The target is the Spaetzle domain of Drosophila melanogaster protein spaetzle 3.

Target sequence: ACESKIEIVTPYWASNSAGKIRAIVNTQHFEQAIHQEVCSNTQTPRCEGECGCEQKYKWHRLLAYDPDNDCKGIFMDWFLFPSCCVCRC

Starting antibody Fv, with heavy (HC) and light (LC) chains each numbered sequentially: VH: QVQLVQSGAEVKKPGSSVKVSCKASGYNFSKSFMEWVRQAPGQGLEWMGIILPFIGFTDYNQRFKGRVTITADESTSTAYMELSSLRSEDTAVYYCARFRLYYDDTADLWGQGTLVTVSS VL: DIVMTQTPLSLSVTPGQPASISCRSSQSLSLGNGLNLLHWYLQKPGQSPQLLIYEASNRASGVPDRFSGSGSGTDFTLKISRVEAEDVGVYYCMQNLEVRATFGQGTKLEIK

Predicted structure:
């Protein structure tokens, strides 16, 4: 099927479900690590022609704060990250 | 085994405080959220607050206006909910819970409840 | 706060008959891609609440298949295809789209 790279990331900022930029809580002693799977190619020998490798995403709830108003403190928000790579025709 | 065990029932006078404990076992207490919910007699469920022990993150229902303090002791895997300036309407069963998270296959988990009675 | 409104608040059902409980939220509980942060709980007499349905339509472990959940956005339904005596209790919908979870008022199910 489609080739992918599995990686662990500790994102420092991301866009939430409403498109607003959030800073993700990560400190020396607390990291919000995400296991993600990113498509390596748009096609492979087993996924070609009218088919293509499609990146899928999964929601993660993470502690975040508003980089433009950090007086609001820490809150939880929802963010999309790559989750798997599938062949779609 | 994964469980939440709460402290026993209490009878309190108006104006005093109560501190209910919730001891967790069988999972990573420090890096899991724990929530508190109460239920007055014959009434529905009311969310009180949440803690993430590892970083000390807390959030509270504004309805309680600072009368609630949620803390945790990571060394004993025990969370505490303290409600101050008690009134008769605070008579309720208080639950600790670990809600199931979307991206996590951990089981939804509730303590047995602690009855707090406020009477003169 | 997201307000959760249940109907009916009380339900009396003959054993073996179906039951249906509605939950409506003051704002959408959908995040997209089919995920709705709406959950159903049952509190049996004298017990702690227990999860029945999570994310609108998924049965929790050990929950009989006579329980089903449906709906999206702001309108959700819990159905019991054949009510049994052990189903007596109060049913709550709950949202945790926001960190401040909120519950519906509860629907008391009794056996006629």
């Amino acid at each position: 099927a489609c080739e992918s790279k599995i990686e662990i990331v500790t994102p420092y900022w991301a866009s939430n479900s409403a498109g607003k930029i959030r800073a993700i809580v990560n400190t020396q002693h607390f990291e919000q690590a995400i296991h993600q799977e990113v498509c390596s190619n748009t096609q492979t020998p087993r996924c070609e022609g009218e088919c293509g490798c499609e990146q899928k995403y999964k929601w993660h709830r993470l502690l975040a704060y508003d980089p433009d108003n950090d007086c609001k403190g820490i809150f939880m928000d929802w963010f999309l990250f790559p989750s798997c790579c599938v062949c779609r025709c | 085994q994964v469980q939440l065990v709460q402290s026993g029932a209490e009878v309190k006078k108006p104006g005093s405080s109560v501190k209910v404990s919730c001891k967790a076992s069988g999972y990573n207490f420090s890096k899991s959220f724990m929530e508190w919910v109460r239920q007055a007699p014959g009434q529905g469920l009311e969310w009180m607050g949440i803690i993430l022990p590892f970083i000390g993150f807390t959030d509270y229902n504004q309805r309680f206006k600072g009368r609630v303090t949620i803390t945790a002791d990571e060394s004993t895997s025990t969370a505490y909910m303290e409600l101050s300036s008690l009134r008769s309407e605070d008579t309720a069963v208080y639950y600790c819970a670990r809600f199931r998270l979307y991206y996590d296959d951990t089981a939804d988990l509730w303590g047995q409840g602690t009855l707090v009675t406020v009477s003169s | 706060d997201i307000v959760m409104t249940q109907t009916p608040l009380s339900l009396s059902v003959t054993p073996g008959q179906p039951a249906s409980i509605s939950c409506r939220s003051s704002q959408s509980l959908s995040l997209g891609n089919g995920l709705n942060l709406l959950h159903w709980y049952l509190q049996k007499p004298g017990q702690s609440p227990q999860l029945l349905i999570y994310e609108a339509s998924n049965r929790a472990s050990g929950v009989p298949d006579r329980f089903s959940g449906s709906g999206s956005g702001t309108d959700f339904t819990l159905k019991i295809s054949r009510v049994e005596a052990e189903d007596v209790g109060v049913y709550y919908c709950m949202q945790n789209l926001e960190v401040r979870a909120t519950f519906g008022q509860g629907t008391k199910l009794e056996i006629k």

Every structure and outcome here reflects a computed view of the interface, not a laboratory measurement.

The first mutant has tryptophan in place of HC Phe57, whose contacts in CDR-H2 are unknown because the starting design cannot be placed reliably on the target. This mutant is predicted to bind more avidly than the start and becomes the baseline. HC Trp57 lies against target Leu63, Ile74 and Met76 and hydrogen-bonds to the Ile74 backbone. The indole probably suits this patch by combining a broad nonpolar face with a hydrogen-bond donor that phenylalanine lacks.

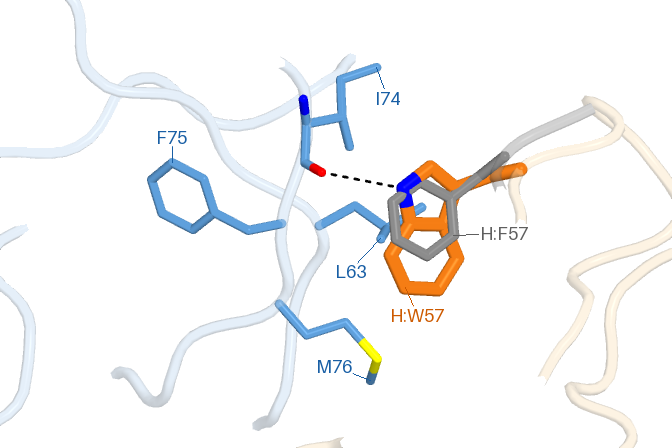
Tryptophan (orange) in place of HC Phe57 (gray), with target Leu63, Ile74, Phe75 and Met76 (blue). In every panel, a dashed line is a polar contact in that particular model; the text goes by what most predictions agree on, which may be fewer bonds.

The binder next takes valine in place of HC Leu52, which touches target Phe30, and isoleucine in place of LC Asn33, which hydrogen-bonds to the backbone of target Tyr57. Its predicted grip is greatly loosened, and both swaps are dropped. No dependable binding mode emerges. Shorter reach or a lost hydrogen bond could be responsible, but their effects cannot be separated.

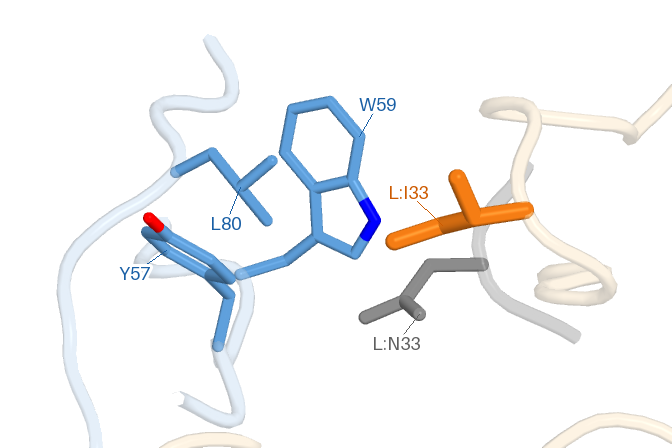
Isoleucine in place of LC Asn33, with target Tyr57, Trp59 and Leu80.

Serine in place of HC Trp57 changes the residue that meets target Leu63, Ile74 and Met76. In summary, the prediction is a large setback, and tryptophan stays. The antibody's placement becomes uncertain, presumably because a small polar side chain cannot cover this hydrophobic patch.

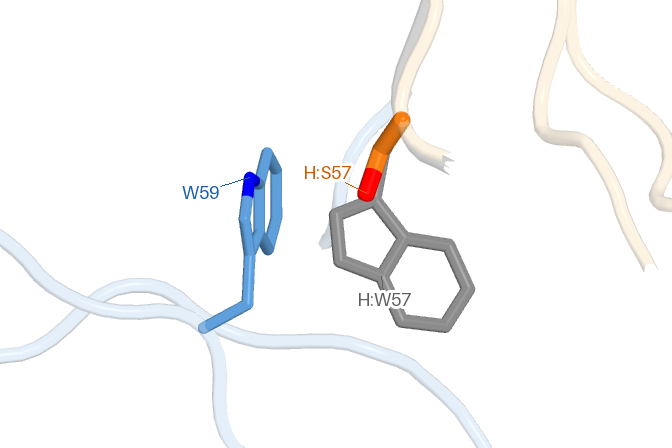
Serine in place of HC Trp57, with target Trp59 and the old binder overlaid on the new pose.

Isoleucine in place of LC Leu35 alters a CDR-L1 contact with target Trp59. The swap appears to impair modelled binding and is not kept. Its contacts cannot be assigned with confidence. Since the two residues are isomers, shape probably matters here as well as hydrophobicity.

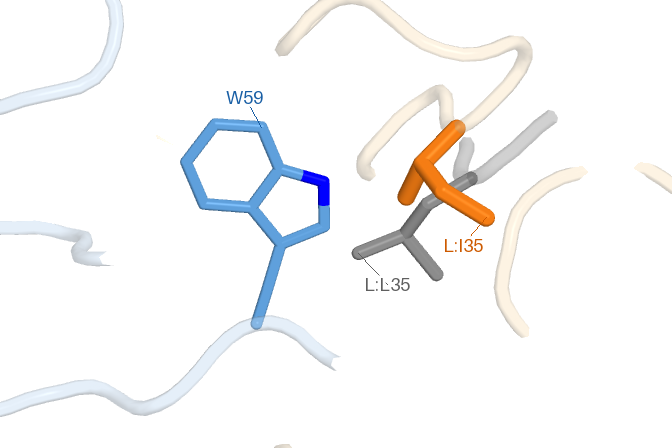
Isoleucine in place of LC Leu35, with target Trp59.

Another mutant has valine in place of LC Leu31, which rests against target Trp59 and Trp78. It is expected to bind far less avidly than the baseline, which stands. The complex has no well-defined arrangement, and the shorter, beta-branched valine may fit poorly against the two rings.

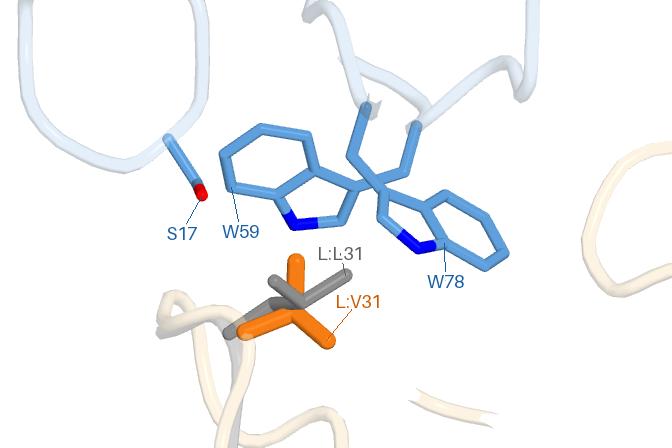
Valine in place of LC Leu31, with target Ser17, Trp59 and Trp78.

The binder is altered by phenylalanine in place of HC Tyr102, which contacts target Lys58, Trp59 and Trp78, and aspartate in place of LC Asn96, whose backbone hydrogen-bonds to target Arg61. Its computed grip is probably loosened, so neither swap is retained. HC Phe102 keeps Lys58 and Trp78 but loses Trp59. LC Asp96 keeps the backbone bond and adds packing and a salt bridge with Arg61, while HC Tyr103 disengages from target His60 and Arg61. These losses may outweigh the new charge pair.

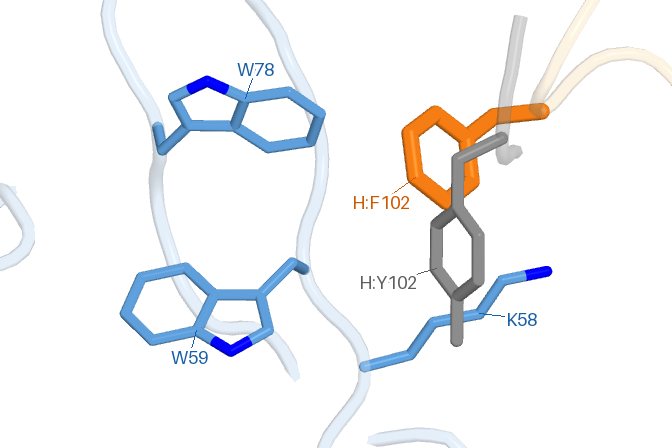
Phenylalanine in place of HC Tyr102, with target Lys58, Trp59 and Trp78 and the old binder overlaid on the new pose.

Glutamate in place of LC Asn96 revisits that backbone partner of target Arg61. The prediction amounts to a probable setback, and asparagine stays. The backbone bond persists and a salt bridge forms, but among other shifts HC Arg100 approaches the like-charged Arg61, HC Ile55 leaves target Phe30, and HC Tyr102 trades target Lys58 and Trp59 for Arg61. An acid here may disturb more than it adds.

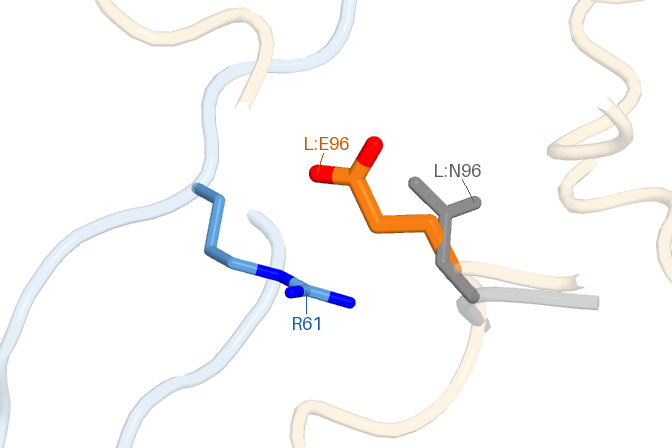
Glutamate in place of LC Asn96, with target Arg61.

Serine in place of HC Tyr103 changes a CDR-H3 residue that touches target His60 and Arg61 and hydrogen-bonds to the latter's backbone. The swap appears to have essentially no effect on predicted binding, and the baseline stands. Serine keeps only His60, and HC Phe33 loses target Leu63, suggesting that the tyrosine's contacts contribute little overall.

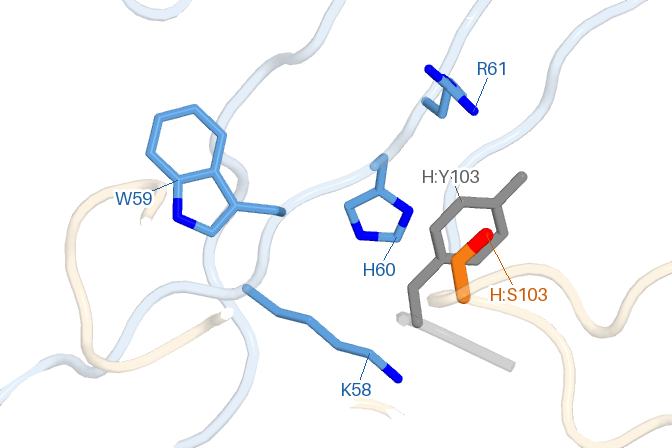
Serine in place of HC Tyr103, with target Lys58, Trp59, His60 and Arg61.

The next mutant has threonine in place of HC Phe54, which lies against target His29 and Phe30. It is predicted to bind more avidly and becomes the baseline. Threonine touches only Phe30, while HC Tyr103 and LC Glu98 lose hydrogen bonds to target Arg61. The contacts do not explain the gain, although a smaller residue might be easier to accommodate.

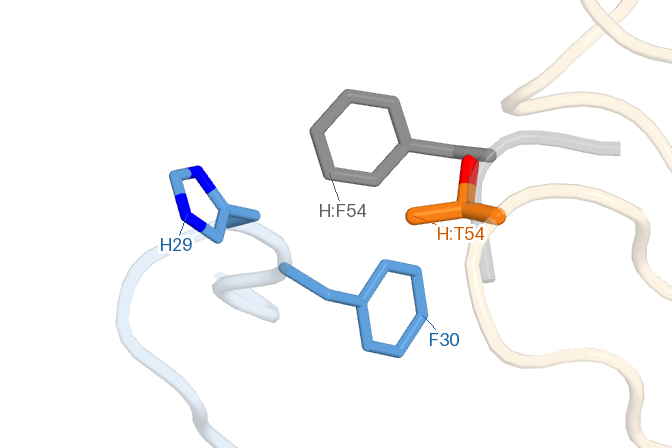
Threonine in place of HC Phe54, with target His29 and Phe30.

The binder then receives isoleucine in place of HC Tyr103, now without a stable target contact, and serine in place of LC Asn33, which bonds to the backbone of target Tyr57. Its modelled grip is tightened, and both swaps enter the baseline. HC Ile103 also has no lasting partner, and LC Ser33 only grazes target Trp59. However, HC Leu101 now meets target Arg61 and Met76, and HC Asp105 forms a salt bridge with Arg61. The benefit may therefore come from a repositioned CDR-H3, though neither swap can be credited alone.

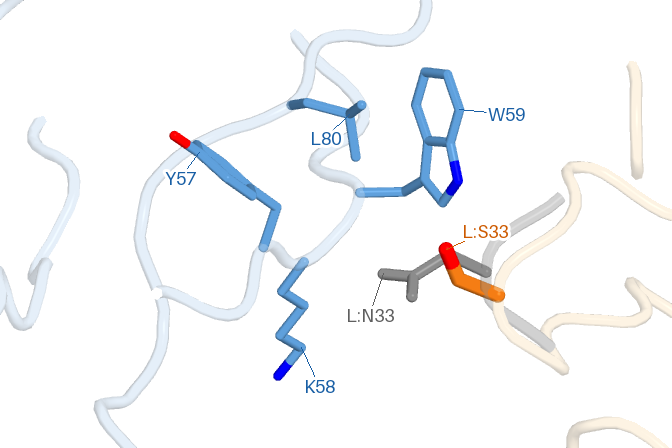
Serine in place of LC Asn33, with target Tyr57, Lys58, Trp59 and Leu80.

Aspartate in place of LC Leu31 changes the contact with target Trp59 and Trp78. The computed result is a setback, and leucine stays. Aspartate retains only Trp78, and neighbouring LC contacts rearrange. A short, charged side chain is probably a poor match for these aromatic faces.

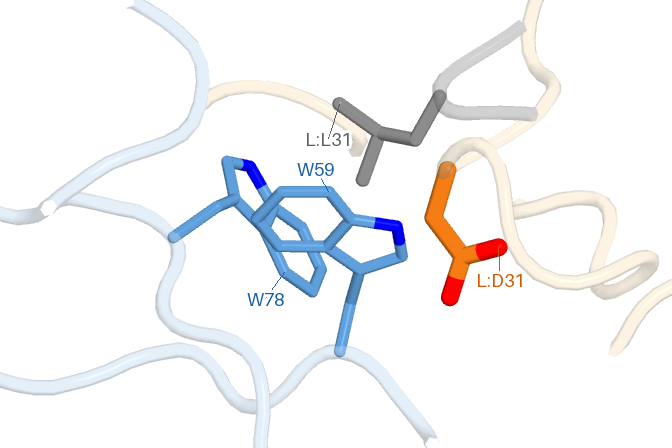
Aspartate in place of LC Leu31, with target Trp59 and Trp78.

Glutamate in place of LC Leu37 alters another residue touching target Trp78. It appears to leave predicted binding about the same and is not adopted. Glutamate still meets Trp78 and gains a salt bridge with target Arg61, whose benefit may be offset by the cost of stripping water from the charge.

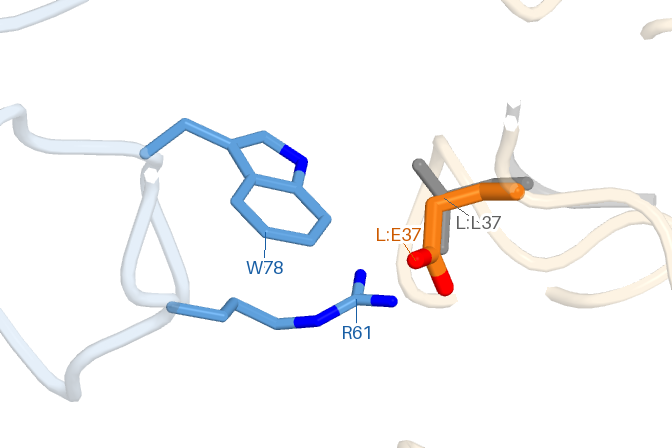
Glutamate in place of LC Leu37, with target Arg61 and Trp78.

A double mutant has methionine in place of HC Trp57, which covers target Leu63, Ile74 and Met76, and glutamine in place of HC Phe99, which just brushes target Arg61. It is expected to bind far less avidly than the baseline and is discarded. No reliable placement is found. Loss of the indole is a plausible cause, but the HC Phe99 swap may contribute too.

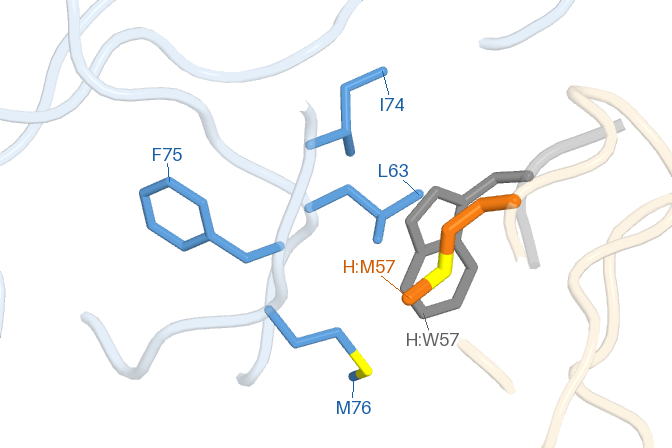
Methionine in place of HC Trp57, with target Leu63, Ile74, Phe75 and Met76.

The binder is altered by glutamine in place of LC Glu98, which has only marginal contact with target Arg61. Its predicted grip stays much as it was, and the baseline is unchanged. Glutamine's contact is equally faint, so this charge seems to matter little.

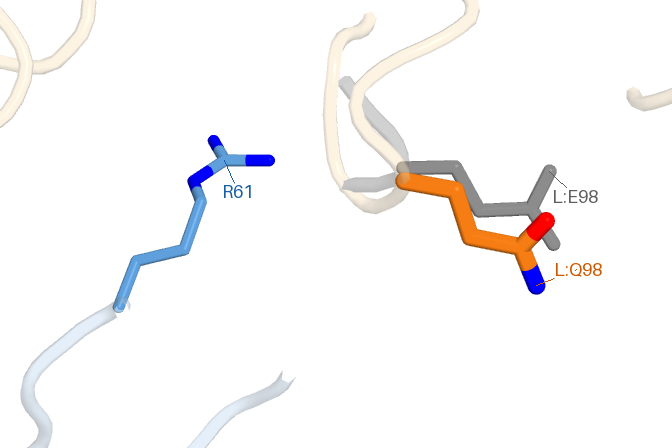
Glutamine in place of LC Glu98, with target Arg61.

Asparagine in place of LC Leu31 again varies the partner of target Trp59 and Trp78. In sum, this is a predicted setback and is not carried forward. Asparagine touches both rings and adds a hydrogen bond from its backbone to Trp59, so the list of contacts does not explain the result. A polar amide probably gains less from burial than leucine does.

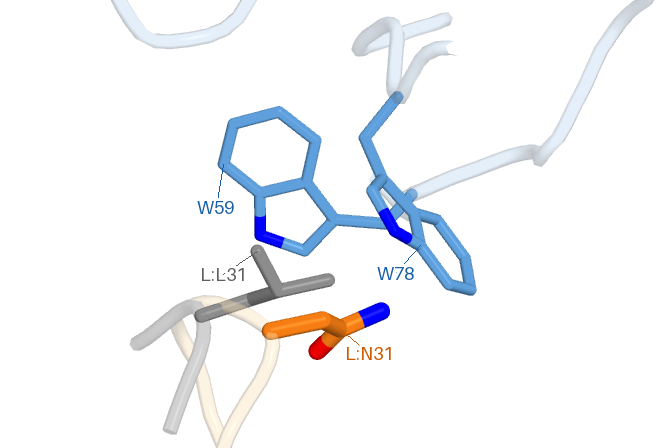
Asparagine in place of LC Leu31, with target Trp59 and Trp78.

Glycine in place of HC Thr54, which in this baseline touches target His29, comes with phenylalanine in place of HC Trp57, the partner of target Leu63, Ile74 and Met76. The pair appears to impair computed binding and is set aside. Glycine makes no persistent contact, phenylalanine keeps the packing without the hydrogen bond to Ile74, and HC Leu101 loses Met76. The missing bond or a more flexible loop could each matter.

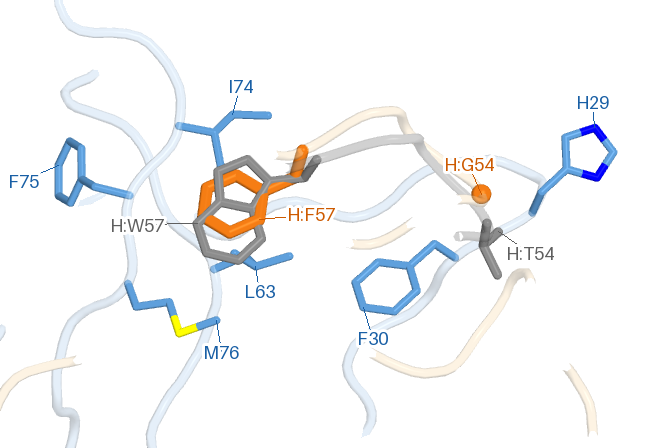
Phenylalanine in place of HC Trp57 and glycine in place of HC Thr54, with target His29, Phe30, Leu63, Ile74, Phe75 and Met76.

Another mutant combines phenylalanine in place of HC Trp57, on that same target patch, with aspartate in place of LC Leu31, against target Trp59 and Trp78. It is predicted to bind far less avidly, and the baseline holds. Phenylalanine keeps the packing and adds target Phe75 but lacks the hydrogen bond, while aspartate engages Trp59 and loses Trp78. Because the aspartate alone costs less, weakening both sites probably compounds the damage.

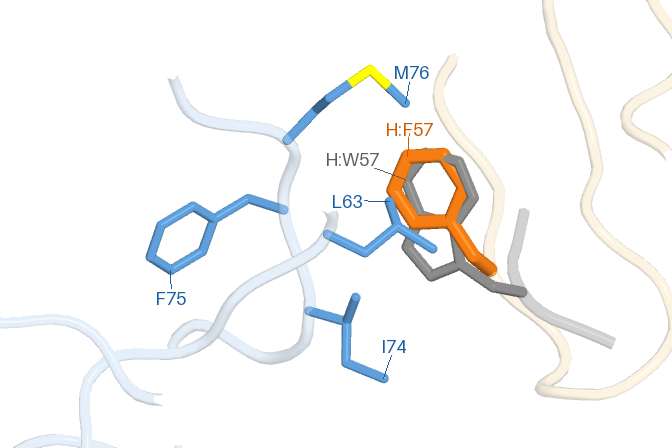
Phenylalanine in place of HC Trp57, with target Leu63, Ile74, Phe75 and Met76.

The binder takes aspartate in place of HC Ile55, which touches target Phe30, and glycine in place of LC Leu31, which touches target Trp59 and Trp78. Its modelled grip is greatly loosened, and neither swap is kept. Its position on the target is unresolved. Both swaps remove nonpolar surface facing aromatic rings, a likely cause that cannot be apportioned between them.

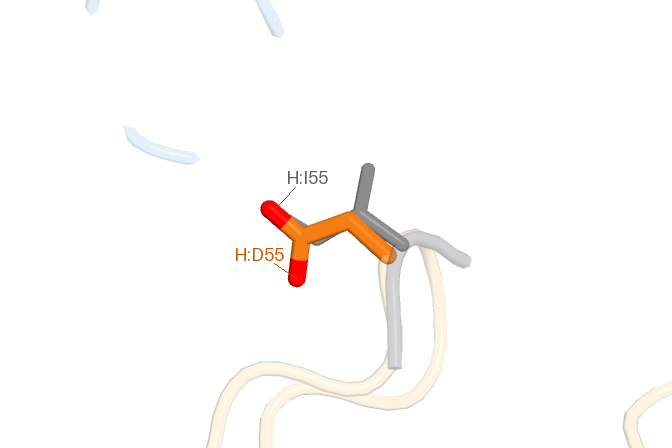
Aspartate in place of HC Ile55, with the old binder overlaid on the new pose.

Glutamate in place of HC Asp105 lengthens the side chain that forms a salt bridge with target Arg61. The predicted outcome is a setback, and aspartate stays. Glutamate finds no consistent partner, and HC Arg100 replaces HC Leu101 against target Arg61 and Met76, bringing two positive charges together. The salt bridge seems to depend on length as well as charge.

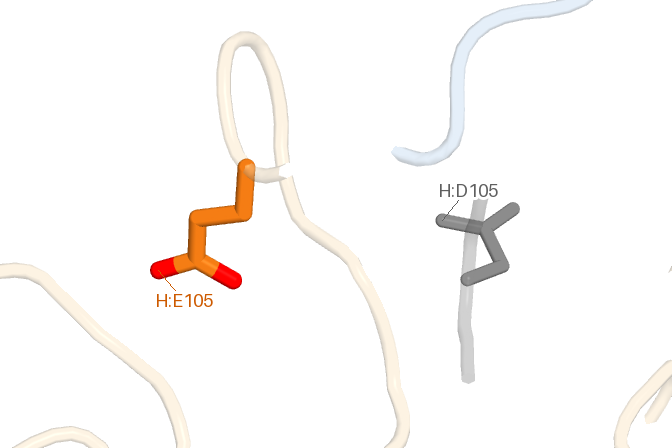
Glutamate in place of HC Asp105, with the old binder overlaid on the new pose.

The best design overall carries tryptophan in place of HC Phe57, threonine in place of HC Phe54, isoleucine in place of HC Tyr103 and serine in place of LC Asn33. It is predicted to bind far better than the start, with an interface modelled at moderate confidence.

Its sequence is: VH: QVQLVQSGAEVKKPGSSVKVSCKASGYNFSKSFMEWVRQAPGQGLEWMGIILPTIGWTDYNQRFKGRVTITADESTSTAYMELSSLRSEDTAVYYCARFRLYIDDTADLWGQGTLVTVSS VL: DIVMTQTPLSLSVTPGQPASISCRSSQSLSLGSGLNLLHWYLQKPGQSPQLLIYEASNRASGVPDRFSGSGSGTDFTLKISRVEAEDVGVYYCMQNLEVRATFGQGTKLEIK

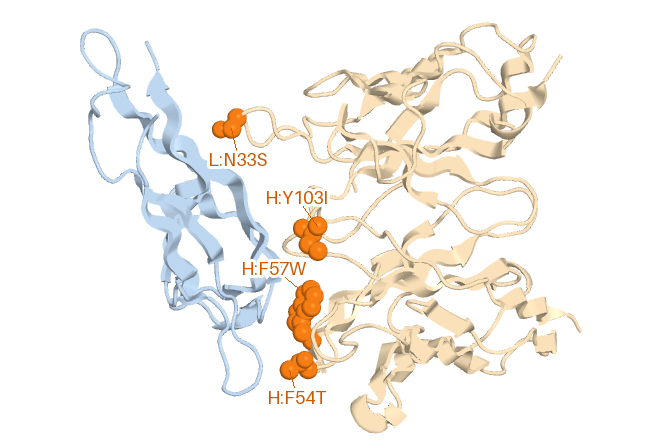
The whole final complex, with the target pale blue, the binder pale orange and side chains that differ from the start as orange spheres.

The predictions favor a binder that covers the target's exposed hydrophobic side chains with closely fitting nonpolar ones. HC Trp57 is preferred over target Leu63, Ile74 and Met76, where it supplies both a large ring and a hydrogen bond to the backbone, with HC Phe33, HC Leu101 and LC Val99 packing nearby. Target Trp59 and Trp78 favor leucine at LC positions 31 and 35, whereas LC position 37 also tolerates glutamate. At the target loop, HC Leu52 and HC Ile55 meet Phe30, and threonine does better than phenylalanine at HC position 54, beside His29.

Among polar contacts, the favored design holds target Arg61 with the short acid HC Asp105 and hydrogen bonds from LC Asn96 and the LC Leu97 backbone, while HC Tyr102 bonds to target Gln32. The predictions argue against shrinking HC Trp57, putting shorter or polar residues at LC position 31, changing the branching of LC Leu35 or lengthening HC Asp105. Nor do they reward every acid that can reach Arg61, since a salt bridge from LC position 37 brings no net gain and an acid at LC position 96 probably does harm.